The target is a DUF2508 family protein from Eubacteriales: MKIKDAAPVQDSRKQQLLEDIARTKSALDRAYSNFENVIDPDLIDSSIYELQSIQMRYRFLLRQASLLEESS

The starting antibody Fv, numbered sequentially along each chain: VH: QVQLLESGGKLVKPGGSLRLSCAASGFRFRYTGMIWIRQAPGKGLEWISYINSDGSSKIYADSLMGRFTISRDNAKNSLYLQMNSLRTEDTAVYYCARGKGLDSSFFQNLGGLEHWGQGTLVTVSS VL: DIVMTQSPLSLPVTPGEPASISCRSSQSPSNSESKLYKEWYLQKPGQSPQLLIYLISLRASGVPDRFSGSGSGTDFTLKISRVEAEDAGVYYCMQILEDSATFGGGTKVEIK

Predicted complex (target, then binder):
């Protein structure tokens, strides 16, 4: 197989990034549902930390997507 | 499940005061930042004010010129808008709304106003 | 201050045809995360506004995939690949900054 058939790096990176964003959005939606349903005070606090962590990763991925759009 | 219900809109004379309320249910109100938005009859949407989850941060549109005060009572799951020195241009339907994110400390983390109340009409006329 | 200019102001569309609505901010946010807070709302007659698109391109829950958003910098666009009768209403763009939010003036979409 020849090297020429490799997809452009920008296209592969953009596609992977979009997939990562979609997965992280799904995780965020599930974490919000859990937060609304837990009753124990420790689990409420735990779910808040989880939401904040997922939200940080989500914003990072969106920033990366925004930077990639600017460079194209 | 999420419900927001505004109340308190009525006819008021210019220079008057009015307090609007927004009753919230179906979510953990005390962890959520809240927003007021208005729409004059036949006009577009205008953001008015934001308050974070514990009320420590409040932001107002410059067009209000310090005449409105946003507040909340987390024990009552209620959001308020105190409107003073009312003018005819304040005539509008007033909506409360909440975003998708846990708003802990900063306005831009609200992202996406997914839940809106039905609105309450304030009419300022002599 | 920030002005959000929507174009067009009125958009009559035949069912099944595509539609495109654009929005331009007079000022680009300096904060990199603020650049991401671009949103689209639909207000049907007699209803409260509903979220369609947030974070430039993400569809809100229950929004059909015929709606898509894109943009960078000061310009962002809502596209409807095939307009349906239920899509009629006024569309608003919105930008969220660190200490303010600004709606566009609205685009009335009418189904012919």
């Amino acid at each position: 197989m020849k090297i020429k058939d490799a997809a452009p790096v920008q296209d592969s990176r953009k596609q992977q990034l979009l997939e990562d964003i979609a997965r992280t959005k799904s995780a965020l939606d599930r974490a919000y549902s859990n937060f609304e349903n837990v009753i124990d005070p420790d689990l409420i606090d735990s779910s808040i930390y989880e939401l904040q962590s997922i939200q940080m990763r989500y914003r990072f991925l969106l920033r990366q997507a925004s930077l990639l759009e600017e460079s194209s | 499940q999420v419900q927001l219900l505004e109340s308190g809109g009525k006819l008021v004379k210019p220079g008057g005061s009015l307090r609007l309320s927004c009753a919230a249910s179906g979510f953990r109100f005390r962890y959520t930042g809240m927003i007021w938005i208005r729409q004059a009859p036949g006009k577009g949407l205008e953001w008015i004010s934001y308050i974070n989850s514990d009320g420590s941060s409040k932001i107002y549109a410059d067009s209000l010129m310090g005449r409105f005060t946003i507040s909340r009572d987390n024990a009552k799951n209620s959001l308020y808008l105190q409107m003073n020195s009312l003018r005819t241009e304040d005539t509008a339907v007033y909506y409360c709304a909440r975003g998708k994110g846990l708003d802990s400390s900063f306005f831009q983390n609200l992202g996406g106003l997914e839940h809106w109340g039905q609105g309450t009409l304030v009419t300022v006329s002599s | 201050d920030i002005v959000m200019t929507q174009s067009p102001l009125s958009l009559p569309v035949t069912p099944g045809e595509p539609a495109s609505i654009s929005c331009r901010s007079s000022q680009s946010p300096s904060n990199s995360e603020s650049k991401l807070y671009k949103e689209w709302y639909l207000q049907k007659p007699g209803q409260s506004p509903q979220l369609l698109i947030y974070l430039i391109s993400l569809r809100a829950s229950g929004v059909p995939d015929r709606f898509s958003g894109s943009g960078s910098g000061t310009d962002f666009t809502l596209k409807i690949s095939r307009v349906e009768a239920e899509d009629a209403g006024v569309y608003y763009c919105m930008q969220i900054l660190e200490d303010s939010a600004t709606f566009g003036g609205g685009t009335k979409v009418e189904i012919k």

All structures and changes in binding described here are computed predictions, not measurements.

## Heavy-chain Arg28Phe

Arg28, in CDR-H1, hydrogen-bonds to the backbone of target Phe35 and Val38 and lies against Phe35, Glu36 and Ile44. What would you expect from Arg28Phe?

Expect weaker predicted binding than for the parent, the best design so far. The mutant has no reliable pose, perhaps because a phenyl ring cannot donate arginine's hydrogen bonds.

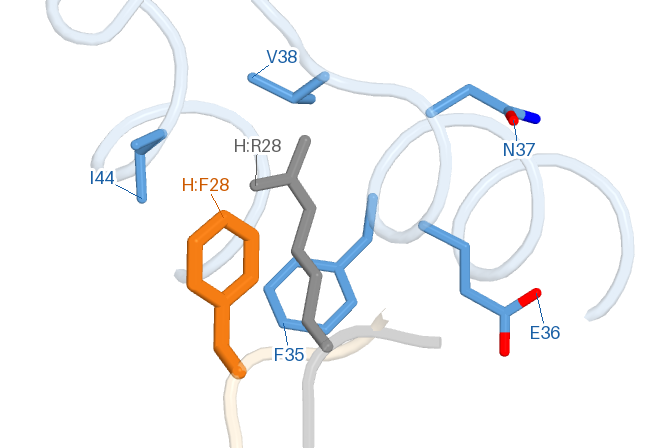
Heavy-chain Arg28Phe near target Phe35, Glu36, Val38 and Ile44, with the old side chain gray, the new one orange and target residues blue. In every panel, a dashed line is a polar contact in that particular model; the text goes by what most predictions agree on, which may be fewer bonds.

## Light-chain Tyr37Phe

Tyr37, in CDR-L1, makes no consistent target contact. Does Tyr37Phe bind worse than the parent?

No, it is predicted to bind about the same. Phe37 rests against target Leu62, but neither that contact nor the lost hydroxyl seems to matter much. Tyr37 stays.

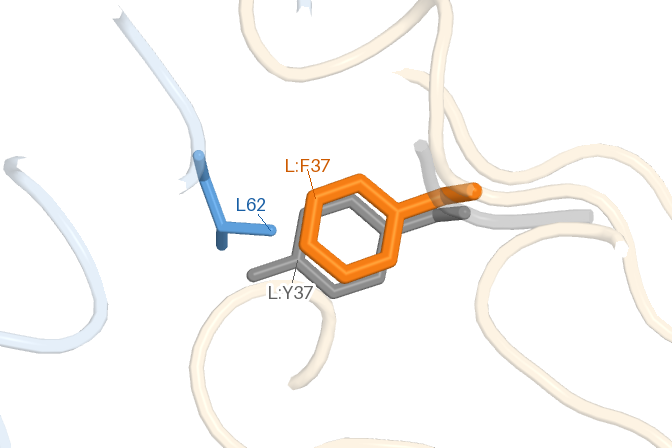
Light-chain Tyr37Phe beside target Leu62.

## Heavy-chain Arg28Asp

Should Arg28Asp, which reverses the charge of the residue bonded to the target's Phe35 and Val38 backbone, go into affinity maturation?

No; it is predicted to undermine binding, and no dependable pose emerges. Aspartate is short, cannot donate to backbone carbonyls, and may be repelled by target Glu36.

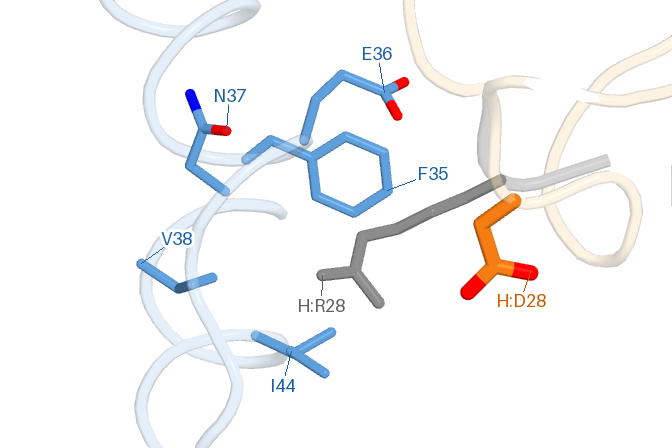
Heavy-chain Arg28Asp near target Phe35, Glu36 and Val38.

## Light-chain Leu58Val

Leu58, in CDR-L2, only grazes target Ile21. What would Leu58Val do?

Expect roughly unchanged binding in the model. Valine brushes target Lys25 and Tyr58 instead, apparently trading one marginal contact for others. The parent keeps leucine.

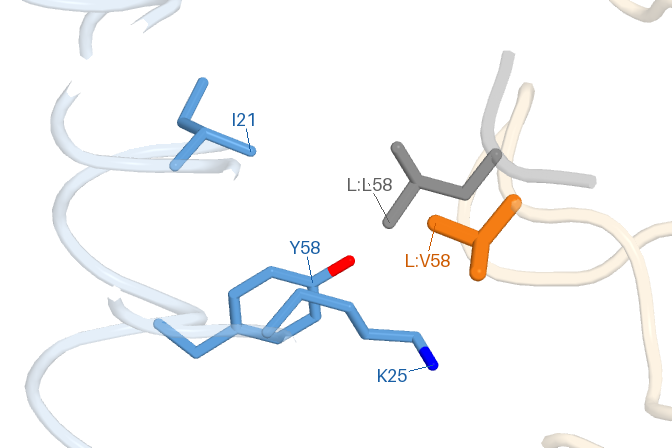
Light-chain Leu58Val with target Ile21, Lys25 and Tyr58.

## Heavy-chain Tyr31Lys

Tyr31, in CDR-H1, packs against target Phe35 and Ile48. Is Tyr31Lys a worse binder than the parent?

Yes, it is predicted to bind worse, and its placement is uncertain. A flexible, charged side chain probably covers this hydrophobic patch less well than an aromatic ring.

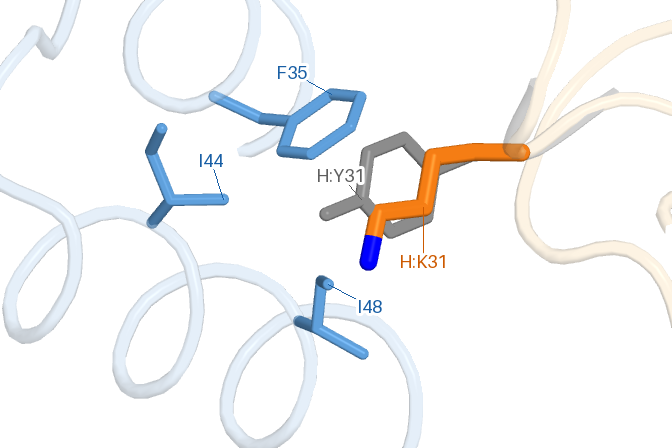
Heavy-chain Tyr31Lys near target Phe35, Ile44 and Ile48.

## Heavy-chain Arg28Leu

Besides its hydrogen bonds, Arg28 makes nonpolar contact with target Phe35 and Ile44. Does the aliphatic Arg28Leu belong in affinity maturation?

No; it weakens predicted binding, again without a trustworthy pose. Aromatic, acidic and aliphatic replacements all fall short, suggesting that the site needs arginine's reach and hydrogen-bond donors. Arg28 stays.

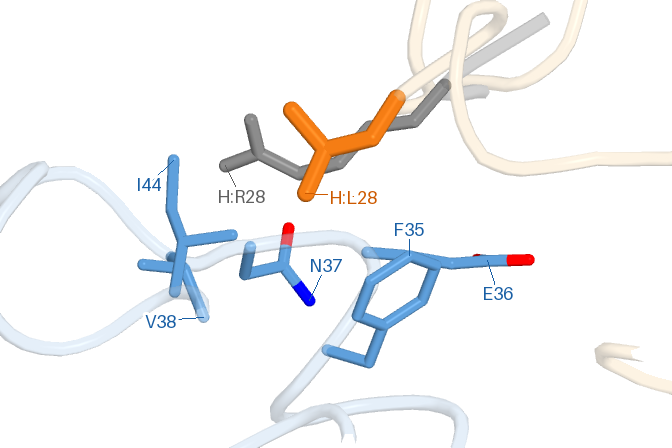
Heavy-chain Arg28Leu near target Phe35, Val38 and Ile44.

## Light-chain Arg59Lys

Arg59, in CDR-L2, has no persistent contact with the target. What do you expect from Arg59Lys?

Expect about the same computed binding. Lysine also stays clear of the target and preserves the charge, which may explain the tolerance. Light-chain Tyr54 gains a hydrogen bond to target Lys25, but the substitution is not kept.

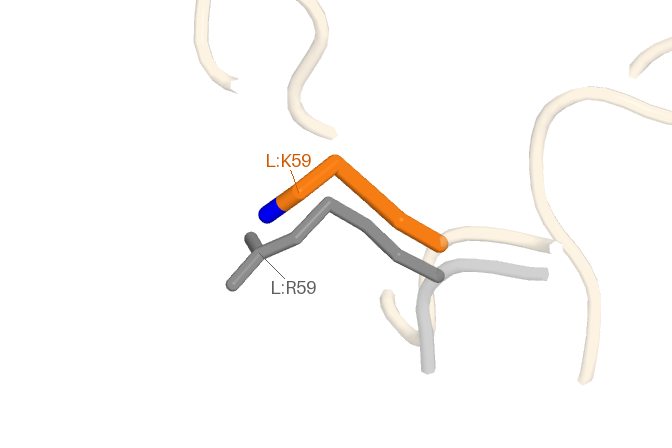
Light-chain Arg59Lys, with no target residue close enough to be drawn.

## Light-chain Leu36Phe

Leu36, in CDR-L1, sits against target Leu62. Does Leu36Phe bind worse than the parent?

No, predicted binding is similar. The ring spreads across target Leu62, Ala65 and Ser66, so there seems to be room for it but no reward. Leu36 remains.

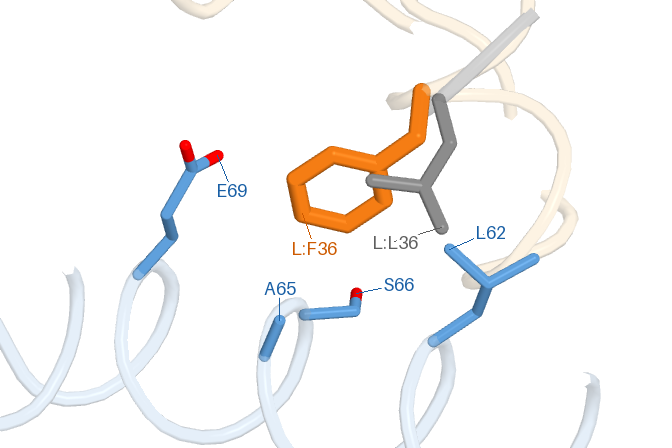
Light-chain Leu36Phe with target Leu62, Ala65, Ser66 and Glu69.

## Light-chain Tyr54Leu

Framework residue Tyr54 leans on target Lys25. Should Tyr54Leu go into affinity maturation?

Yes; it is predicted to boost binding, and this mutant becomes the parent. Leucine only skims target Lys25 and Tyr58, while light-chain Leu58 now packs against Lys25 and light-chain Lys35 against target Glu70. The benefit may come from neighbors settling differently in this particular pose.

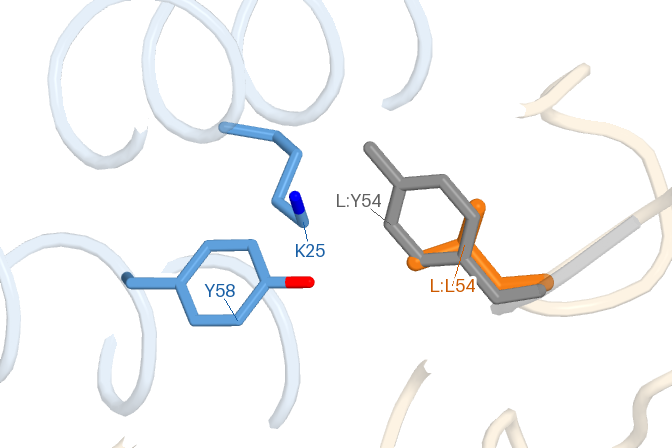
Light-chain Tyr54Leu with target Lys25 and Tyr58.

## Light-chain Leu58Trp

Leu58 now lies against target Ala22 and Lys25. What would you expect from Leu58Trp?

Expect weaker predicted binding, so leucine stays. Tryptophan covers more, adding target Ile21 and Tyr58, but light-chain Lys35 loses its packing against target Glu70. Since valine was tolerated, the bulky ring may disturb how the light chain sits.

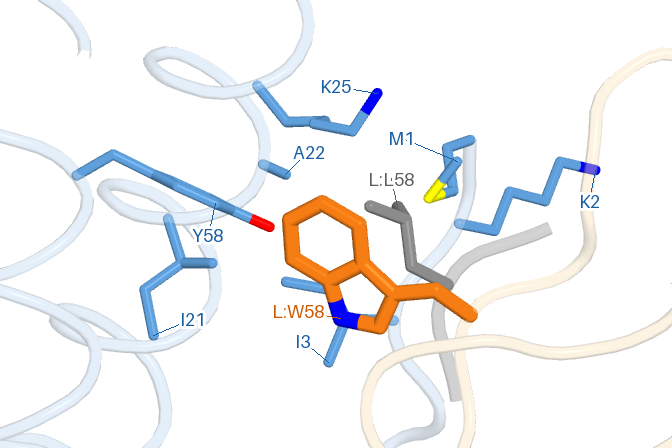
Light-chain Leu58Trp with target Ile21, Ala22, Lys25 and Tyr58.

## Heavy-chain Gln108Thr

Gln108, in CDR-H3, packs against target Arg59. Is Gln108Thr worse than the parent?

No, modelled binding is about equal. The shorter threonine hardly reaches that arginine, while the backbone of heavy-chain Leu102 gains a hydrogen bond to target Gln55. The changes may offset each other, and Gln108 is retained.

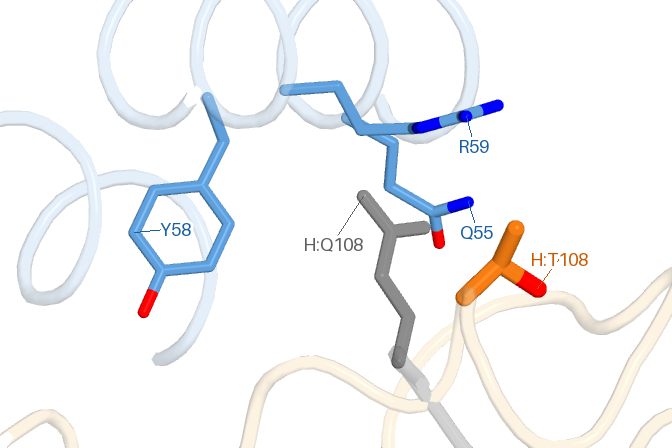
Heavy-chain Gln108Thr with target Gln55, Tyr58 and Arg59.

## Heavy-chain Lys100Gln

Lys100, in CDR-H3, forms a salt bridge with target Asp29 but also lies near the like-charged target Lys25. Should Lys100Gln enter affinity maturation?

It is optional; predicted binding seems unaffected, and the parent stands. Glutamine just brushes Lys25. Removing the charge probably cancels an attraction and a repulsion together.

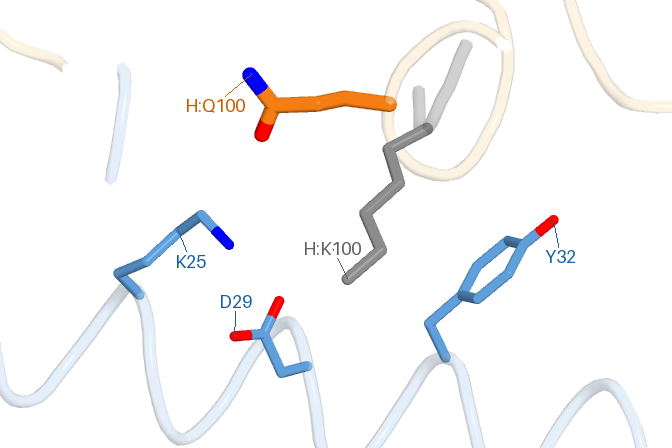
Heavy-chain Lys100Gln with target Lys25, Asp29 and Tyr32.

## Heavy-chain Gly26Pro and Gly99Leu, light-chain Leu54Tyr

Heavy-chain Gly26, in CDR-H1, grazes target Glu36; Gly99, in CDR-H3, has no stable contact; and light-chain Leu54 skims target Lys25 and Tyr58. What would you expect from Gly26Pro, Gly99Leu and the reversion Leu54Tyr together?

Expect stronger predicted binding; all three pass into the new parent. The substituted residues still make little or no contact, but the pose shifts. Heavy-chain Lys100 now packs against target Tyr32, Leu110 against target Leu28, and the Leu102 backbone bonds to target Gln55, while several light-chain contacts disappear. Replacing glycines may stiffen the loops favorably, though no single substitution can be credited.

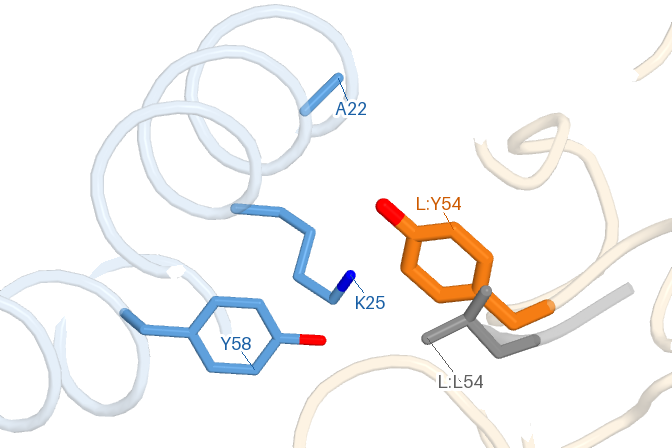
Light-chain Leu54Tyr with target Ala22, Lys25 and Tyr58.

## Heavy-chain Gly101Ile and Asn109Gln, light-chain Ile56Val

In CDR-H3, Gly101 lightly touches target Tyr32 and Gln55, and Asn109 grazes target Tyr58. Ile56, in CDR-L2, makes no regular contact. Is a mutant with Gly101Ile, Asn109Gln and Ile56Val worse than the parent?

Yes, it is predicted to bind far worse and is dropped. Ile101 presses against target Gln55 and Tyr58, Gln109 brushes target Arg59 and Leu62, and Val56 stays clear. Light-chain Leu36 and Leu58 lose contact with target Glu69 and Leu18, respectively. Crowding at position 101 is plausible, but the three effects cannot be separated.

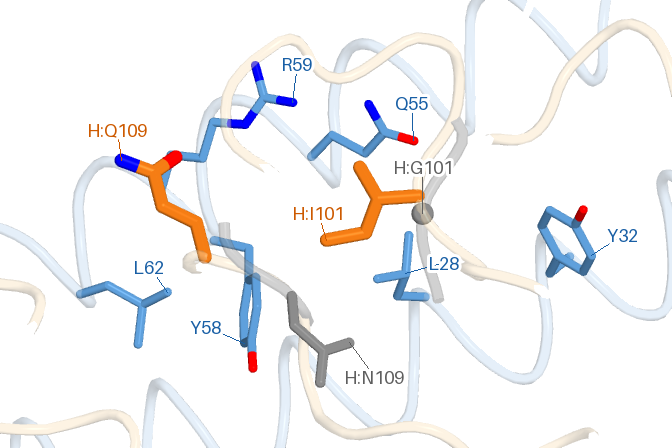
Heavy-chain Gly101Ile and Asn109Gln with target Tyr32, Gln55, Tyr58, Arg59 and Leu62.

## Heavy-chain Arg28Ser and Leu102Phe, light-chain Leu58Tyr

Heavy-chain Arg28 still bonds to the target backbone, and Leu102, in CDR-H3, nestles against target Phe35, Ile48 and Leu51. Light-chain Leu58 now meets target Leu18, Ile21 and Ala22. Should Arg28Ser, Leu102Phe and Leu58Tyr go into affinity maturation together?

No; predicted binding falls sharply, and no credible pose is found. Earlier mutants make both the loss of Arg28 and a large ring at light-chain position 58 suspect. The effect of Leu102Phe alone is unknown.

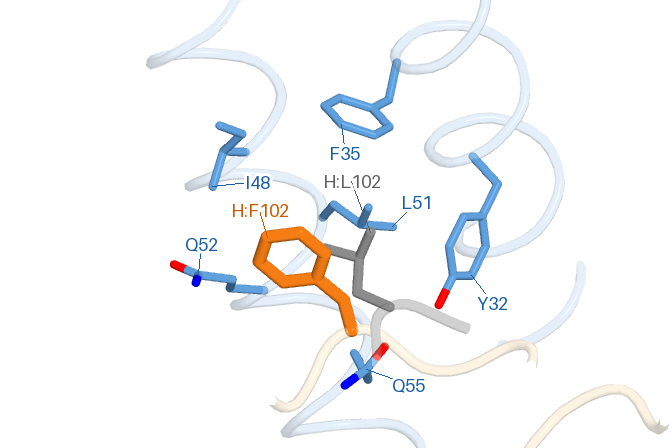
Heavy-chain Leu102Phe near target Phe35, Ile48, Leu51 and Gln55.

## Heavy-chain Thr32Asn

Thr32, in CDR-H1, makes only glancing contact with target Tyr32. What would Thr32Asn do?

Expect stronger computed binding, and the substitution joins the parent. Asparagine hydrogen-bonds to the tyrosine, probably because its amide reaches farther than threonine's hydroxyl. Target Arg59 also gains packing from heavy-chain Gln108 and a salt bridge from light-chain Glu33.

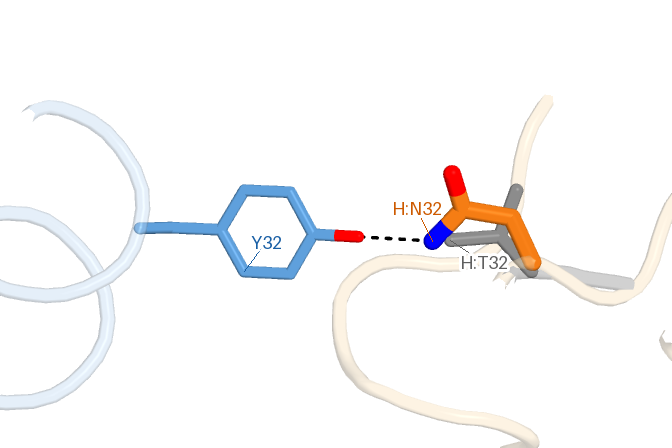
Heavy-chain Thr32Asn beside target Tyr32.

## Light-chain Leu36Tyr

Leu36 now spans target Leu62, Ala65, Ser66 and Glu69. Does Leu36Tyr bind worse than the parent?

Yes, far worse by prediction, so leucine is kept. Tyrosine retains the packing and adds hydrogen bonds to target Glu69 and the backbone of Ala65 and Ser66, while heavy-chain Gly111 loses its backbone bond to target Tyr58. The contacts do not explain so large a drop. Phenylalanine was tolerated in an earlier parent, so the hydroxyl or the shifted pose may be responsible.

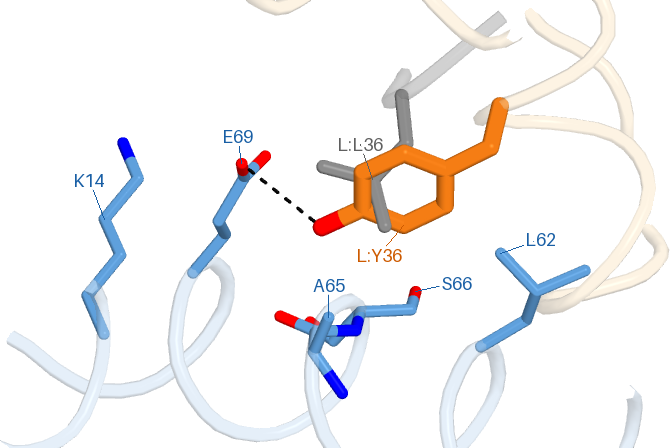
Light-chain Leu36Tyr with target Leu62, Ala65, Ser66 and Glu69.

## Heavy-chain Glu114Asp

Glu114, in CDR-H3, forms a salt bridge with target Lys25 and lies near target Asp29. Should Glu114Asp go into affinity maturation?

No; it is predicted to undermine binding severely and is left out. Aspartate makes no lasting target contact, and heavy-chain Gly111 again loses its bond to target Tyr58. With one methylene fewer, the carboxylate probably cannot reach the lysine.

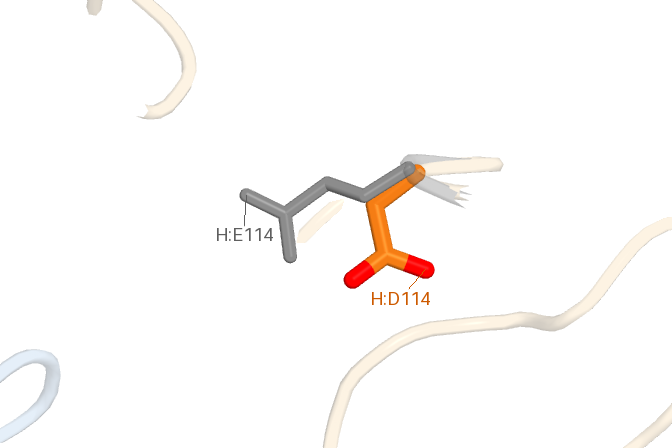
Heavy-chain Glu114Asp, with no target residue close enough to be drawn.

## What the predictions favor

The best design carries heavy-chain Gly26Pro, Thr32Asn and Gly99Leu, with the original light chain. It is predicted to bind far better than the starting Fv, with a confidently modelled interface.

Its sequence: VH: QVQLLESGGKLVKPGGSLRLSCAASPFRFRYNGMIWIRQAPGKGLEWISYINSDGSSKIYADSLMGRFTISRDNAKNSLYLQMNSLRTEDTAVYYCARLKGLDSSFFQNLGGLEHWGQGTLVTVSS VL: DIVMTQSPLSLPVTPGEPASISCRSSQSPSNSESKLYKEWYLQKPGQSPQLLIYLISLRASGVPDRFSGSGSGTDFTLKISRVEAEDAGVYYCMQILEDSATFGGGTKVEIK

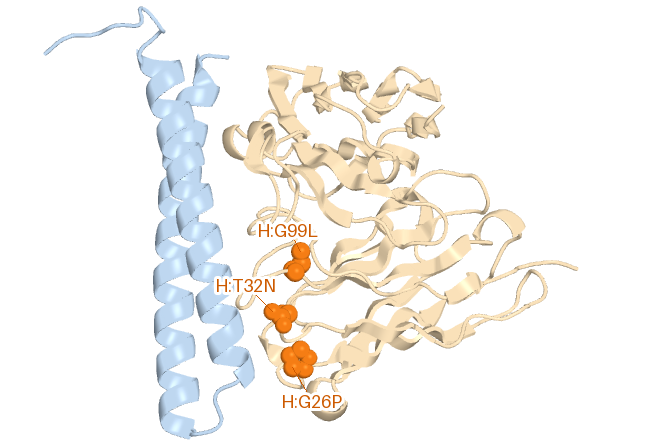
The final complex, with the target pale blue, the binder pale orange and side chains that differ from the start shown as orange spheres.

On the heavy chain, the predictions favor Arg28 bonded to the backbone of target Phe35 and Val38, with aromatic Tyr31 and aliphatic Leu102 covering the patch around target Phe35 and Ile48. They favor an amide at position 32 for target Tyr32 and a full-length glutamate at 114 for target Lys25. Pro26 and Leu99 are supported only in combination, whereas positions 100 and 108 tolerate the neutral polar replacements tried.

On the light chain, they favor moderately sized nonpolar side chains: Leu36 around target Leu62 and Ala65, and Leu58 against target Leu18, Ile21 and Ala22. The preference at position 54 may depend on the pose.

They argue against replacing heavy-chain Arg28, putting lysine at heavy-chain 31, shortening heavy-chain Glu114, or placing tryptophan at light-chain 58 or tyrosine at light-chain 36. On this largely helical surface, extra contacts alone do not ensure stronger predicted binding.